Student: The target is a DUF4102 domain-containing protein from Mesorhizobium sp.: MPLTDSACRAAKAENASKKLSDGGGLYLYVPPTGSKAWRMNYRFGGKQKTLSFGPYPRVTLADARALRENAKRALADGVDPAMIKGKTATGRMTASKPLPASGTPDRSRHGFPPMPSGC

The starting nanobody is: QVQLVESGGGLAKPGGSLRLSCVATGTDIDILESGWYRQAPGKDRELVAEIYFLGKTYYADSVKGRFTISRDDAKNAVYLQMSDLKSEDTAVYYCNIAVDDYESDEPGLKPYWGQGTRVTVSS

Modelled complex:
């Protein structure tokens, strides 16, 4: 089930950290002590990686969801979202040079456009 | 494995400046979350500043406008520039980082803490 703002606010951990999933690899990390933080697990180049989006509630659930969608767009373009730097909280990601495909074709399929412009 | 080397602490006069450094050594790592905490004698450890993915920064109200956190990803370093120091800034300062060890298939970040560097502000 997707998270709610009230679930994020109420979440507490006693002895071991908790992860509260919102789907797509996004979760709220809830430590026994310290700040709750938004993280996103993903895979790139065959490796398991993690993004950090910042602390709750300074980064809201809505902010974290927008950041997740930005990361997913970078992944669809063959770009590791960890390589993108700059301001992206409410804006567009700063474009970076994607790595050339290592023998893996893009999903430029006959009946599908490569990427809708409306990101 | 990750090791942290903290430096830059010491004695300062009120109104002075210090720059704390925290350098992670020993591996190919990505530092995704980092911050500086401090603990004055007889008080709880408190957050001073944080820097997150995409460069967002956050500061405790008591240090806003006087302290600046930054990082240098090429050096795996996190810095705290402290300006306009006050006696209430006297504390042991701790660097904290959360690291993505991408050689592991386990999701998540690993936390590491520095040993602490003392900052004393006195006339």

How does it sit, numbering each chain sequentially rather than by an antibody scheme?

Tutor: All structures and binding outcomes here are predicted, not measured. In CDR1, E33 forms a salt bridge with target R39. In CDR2, Y52 lies against target G54 and P55, and F53 against target L51, S52 and A82. In CDR3, D100 and G108 hydrogen-bond to target T50, on a strand. Framework D73 pairs with target K85.

Student: E33 also hydrogen-bonds to target S52, and P107 rests on target N41 and Q48. Any binding benefit from E to Q at position 33 with P to Q at position 107?

Tutor: None. The pair is a predicted liability, with no reliable placement. Losing the salt bridge or proline's rigidity could be responsible.

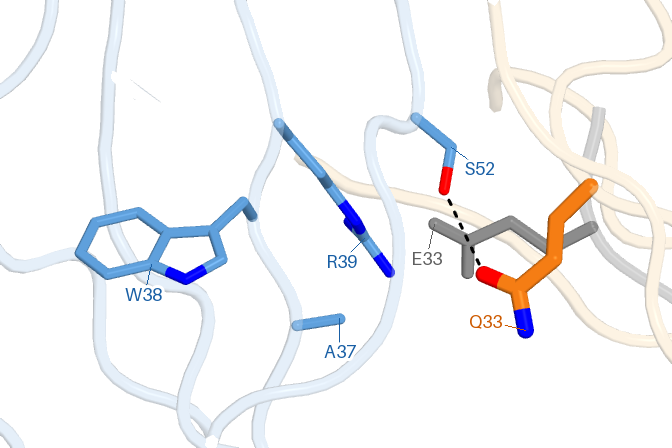
E to Q at position 33, with the old side chain gray, the new one orange, and target R39 and S52 blue. Throughout, dashed lines are the polar contacts of just the one model drawn; only those that persist from model to model count as bonds in the text.

Student: L32 grazes target T50, L51 and S52, Y52 covers target G54 and P55, and G108's backbone bonds to target T50. True or false: L to V at position 32, Y to F at position 52 and G to F at position 108 would cost some binding.

Tutor: True, much predicted binding is lost. No convincing complex emerges; perhaps a ring cannot fit where glycine sits.

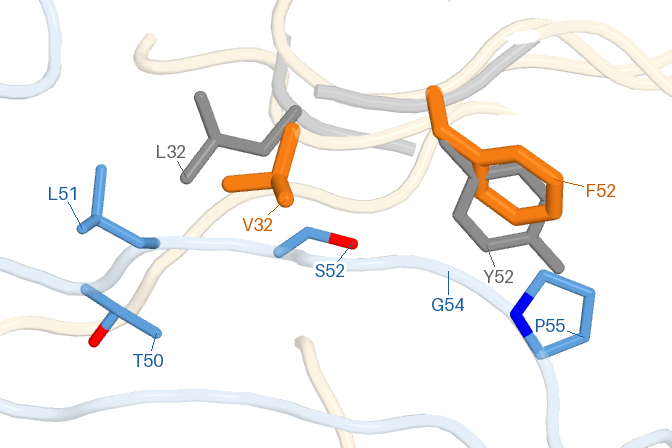
Y to F at position 52 and L to V at position 32, overlaid on the earlier pose by target L51 and P55.

Student: D105 brushes target R43 and Q48, L109 lies on target R39 and T50, and Y52 on target P55. True or false: Y to V at position 52, D to W at position 105 and L to D at position 109 strengthen binding.

Tutor: False; modelled binding gets far weaker. The placement is uncertain, but two packing side chains are gone, which plausibly matters.

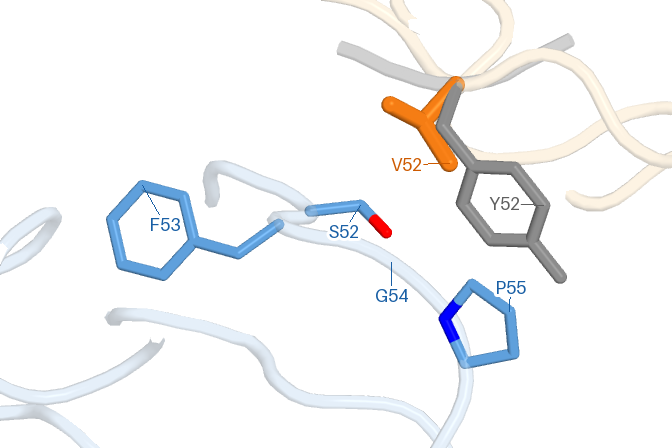
Y to V at position 52, beside target G54 and P55.

Student: D30 has no steady partner, while D105 and P107 both reach target Q48. What is the expected affinity change for D to T at position 30, D to Y at position 105 and P to L at position 107?

Tutor: A large decrease, with no dependable pose. Proline may help shape CDR3, though this mutant doesn't isolate it.

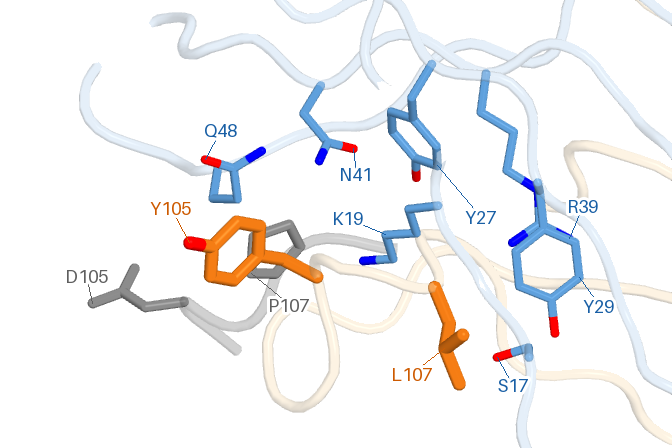
P to L at position 107 and D to Y at position 105, overlaid on the earlier pose by target N41 and Q48.

Student: Y52 meets target G54 and P55, and L109 target R39 and T50. Does Y to L at position 52 with L to M at position 109 bind more tightly or more loosely than the running best?

Tutor: Far more loosely, by prediction, and without a clear docking position. Hydrophobicity alone seems insufficient; shape may matter at either site.

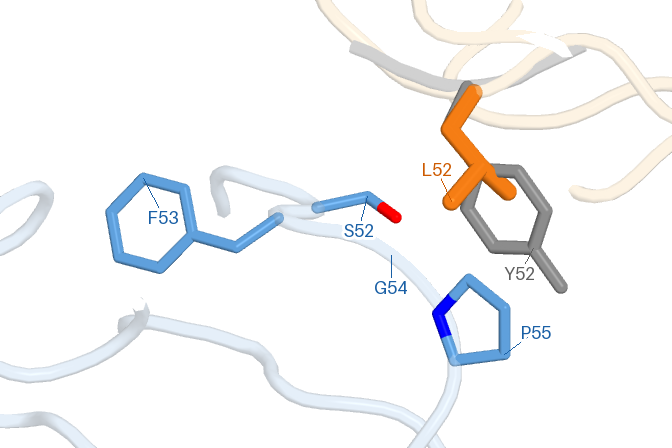
Y to L at position 52, overlaid on the earlier pose by target G54 and P55.

Student: Y102 skims target K47, Q48 and K49, and G108 holds target T50. Tell me what Y to D at position 102 with G to Y at position 108 does to affinity.

Tutor: It lowers predicted affinity sharply, leaving no trustworthy pose. An acid near lysines looks reasonable, but losing one ring or crowding in another may outweigh that.

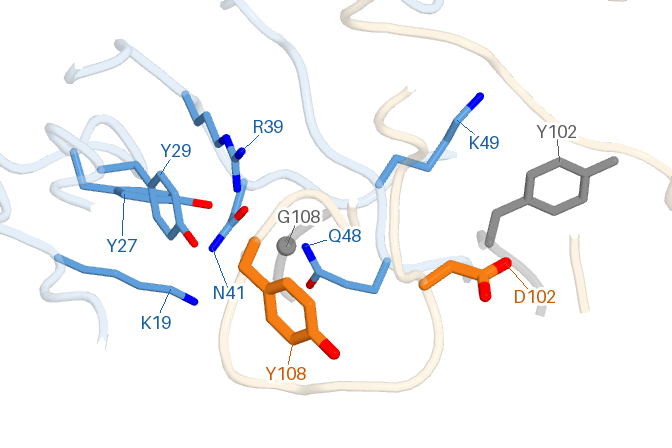
G to Y at position 108 and Y to D at position 102, overlaid on the earlier pose by target N41 and K49.

Student: Take those same sites plus P107, on target N41 and Q48. Any binding benefit from Y to S at position 102, P to N at position 107 and G to V at position 108?

Tutor: None. They're a large computed liability, and the contacts are unresolved. The loop may need the backbone geometry that proline and glycine provide.

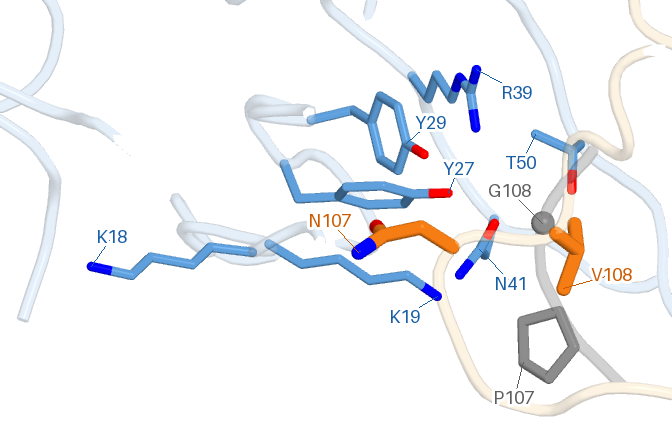
P to N at position 107 and G to V at position 108, overlaid on the earlier pose by target N41 and T50.

Student: L32 only grazes the strand around target L51, and K56 leans on target A89. True or false: L to Q at position 32 with K to L at position 56 would cost some binding.

Tutor: False; predicted binding gains greatly, making this the running best. Q32 lies against target L51 and hydrogen-bonds to the backbone of target S52. L56 settles on target P55 and R58, and D105 gains a salt bridge with target R43. An amide suits exposed backbone, and removing lysine may ease repulsion near arginine, but neither substitution is tested alone.

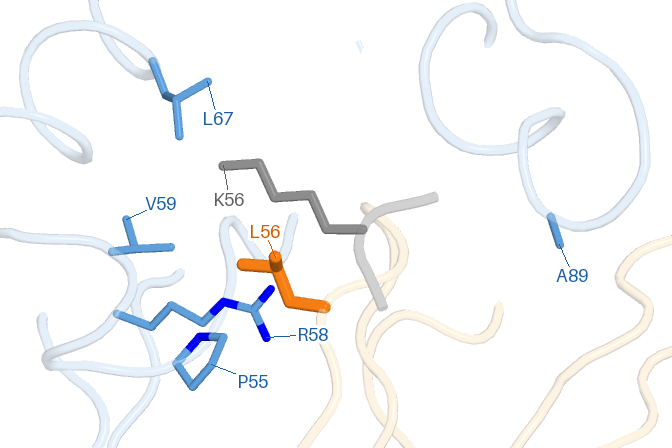
K to L at position 56, with target P55, R58 and A89.

Student: In that design, E103 has no lasting contact and S104 just reaches target Q48. True or false: E to D at position 103 with S to N at position 104 strengthens binding.

Tutor: True, modelled binding improves, and both carry forward. In a shifted pose, N104 hydrogen-bonds to the backbone of target Q48, D103 brushes that residue, and Y102 rests on target K47. These gains apparently outweigh losing D105's salt bridge and a backbone bond from G108 to target N41.

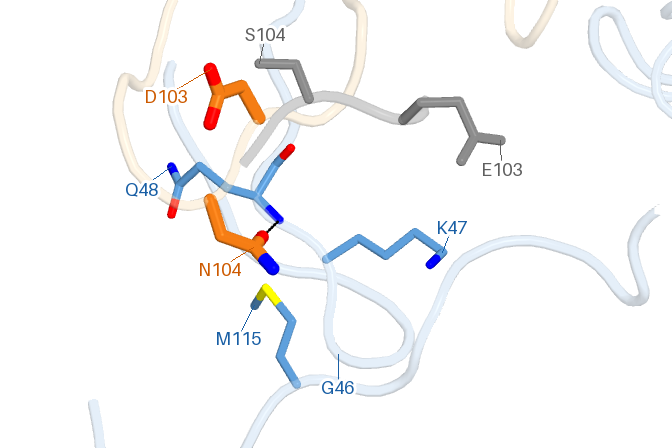
S to N at position 104 and E to D at position 103 near target K47 and Q48, with the old binder overlaid on the new pose.

Student: E50 now hydrogen-bonds to target S35, L54 contacts target F53, and G108 still holds target T50. What is the expected affinity change for E to H at position 50, L to F at position 54 and G to H at position 108?

Tutor: A large decrease. The binder moves, and F54 keeps contact with target F53, but H50 has no steady partner and H108 merely grazes target K19 and T50. The lost hydrogen bonds are a likely cause.

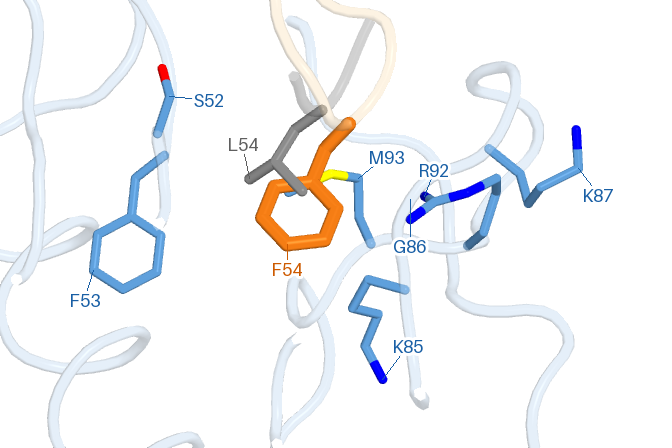
L to F at position 54, with target F53 and K85.

Student: D100 lies along target K49 and T50, bonding to the latter's backbone, as N104 does with target Q48. Does D to F at position 100 with N to S at position 104 bind more tightly or more loosely than the running best?

Tutor: Far more loosely, as computed. The pose shifts: F100 lies on target Q48 and K49, S104 disengages, and Y102 loses its packing against target K47 and K49. The new ring probably cannot replace those backbone bonds.

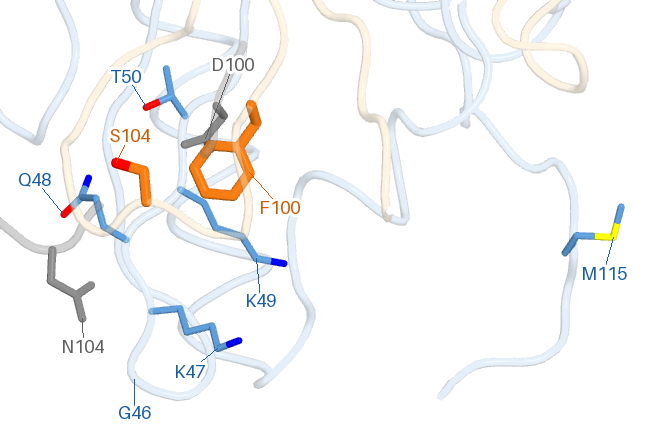
D to F at position 100 and N to S at position 104, beside target Q48, K49 and T50.

Student: Y58 lightly touches target S35, and G108 bonds to target T50. Tell me what Y to F at position 58 with G to P at position 108 does to affinity.

Tutor: It lowers expected affinity greatly. With the binder displaced, F58 brushes target R58, P108 only skims target Y27, N41 and T50, and D100 and P107 lose some packing. Proline restricts the backbone and lacks an amide hydrogen, which could explain the missing bond.

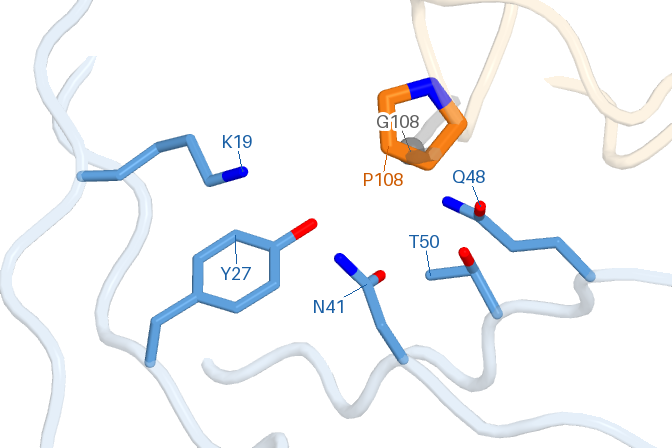
G to P at position 108, with target Y27, N41 and T50.

Student: E50 bonds to target S35, and L109 covers target R39 and T50. Any binding benefit from E to N at position 50 with L to K at position 109?

Tutor: None. It's a severe predicted liability, with no credible placement. Lysine may be repelled by target R39, and asparagine may fall short of target S35.

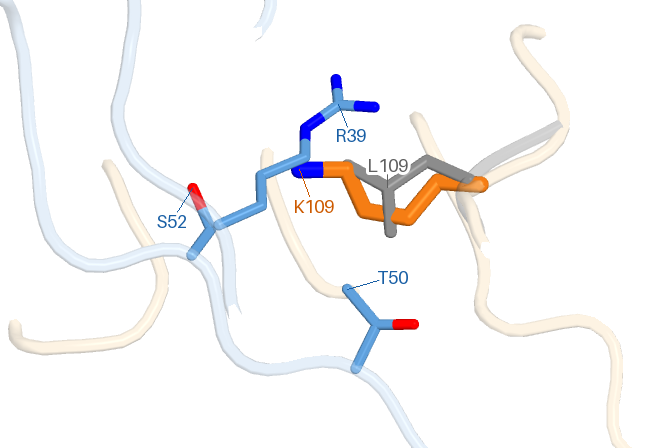
L to K at position 109, beside target R39 and T50.

Student: L54 rests on target F53, and Y102 on target K47 and K49. True or false: L to P at position 54 with Y to Q at position 102 would cost some binding.

Tutor: True, predicted binding drops. P54 has no steady contact, and Q102 scarcely reaches target K47. The shift brings P107 onto target N41, but costs binder F53 its packing with target L51, and N104 its hydrogen bond. Reduced packing surface is a plausible reason.

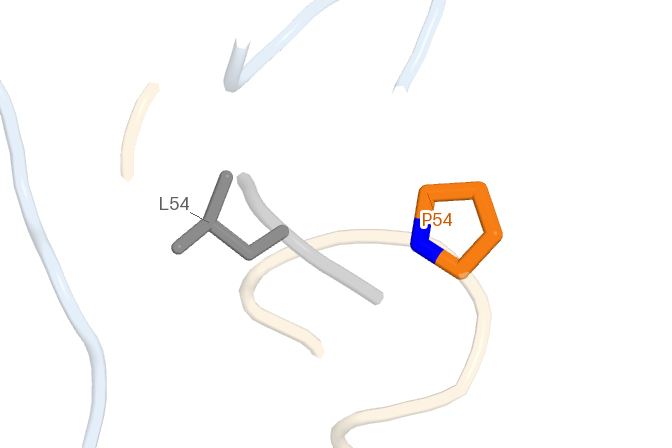
L to P at position 54, with the old binder overlaid on the new pose and no target residue close enough to draw.

Student: G26 has no stable contact, Y58 grazes target S35, and N104 bonds to the backbone of target Q48. True or false: G to D at position 26, Y to A at position 58 and N to I at position 104 strengthen binding.

Tutor: True, computed binding improves, and all three are kept. I104 trades the hydrogen bond for packing against target R43 and Q48. As the pose adjusts, E50 presses against target S35, P107 against target N41, and L54 moves from target F53 to target I84. The added packing may explain the gain. D26 and A58 gain no contacts, so their roles are unclear.

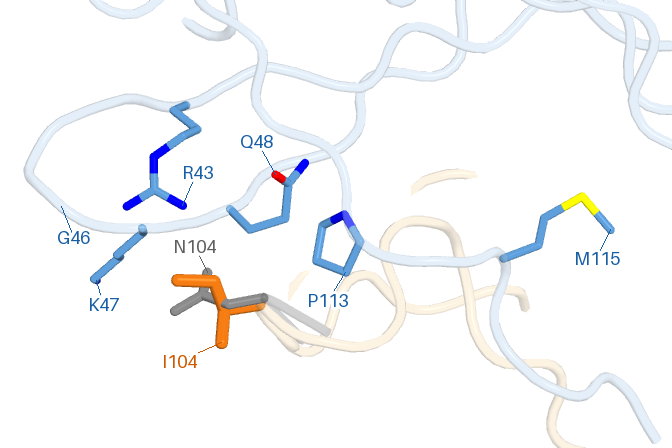
N to I at position 104, beside target R43 and Q48.

Student: Which design is best overall?

Tutor: That mutant, predicted to bind far better than the start, with a confidently modelled interface. It carries D26, Q32, L56, A58, D103 and I104: QVQLVESGGGLAKPGGSLRLSCVATDTDIDIQESGWYRQAPGKDRELVAEIYFLGLTAYADSVKGRFTISRDDAKNAVYLQMSDLKSEDTAVYYCNIAVDDYDIDEPGLKPYWGQGTRVTVSS

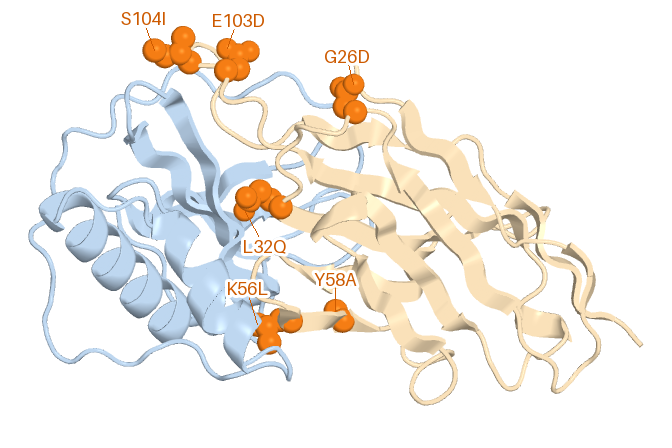
The final complex, target pale blue and binder pale orange, with side chains that differ from the start as orange spheres.

Student: What does this target want from a binder?

Tutor: The predictions favor hydrogen bonds to the strand carrying target T50 and S52, supplied by Q32, E33, D100 and the G108 backbone. They favor acids at positions 33 and 73, facing target R39 and K85, and E50 bonding to target S35. Around these, packing comes from aromatics at 52, 53 and 102, aliphatic side chains at 54, 56, 104 and 109, and proline at 107.

They disfavor replacing Y52, P107 or G108, removing the acids at 33, 50 or 100, losing the ring at 102, and putting a charge at 109. Every mutant combines substitutions, so each single-position preference remains an inference.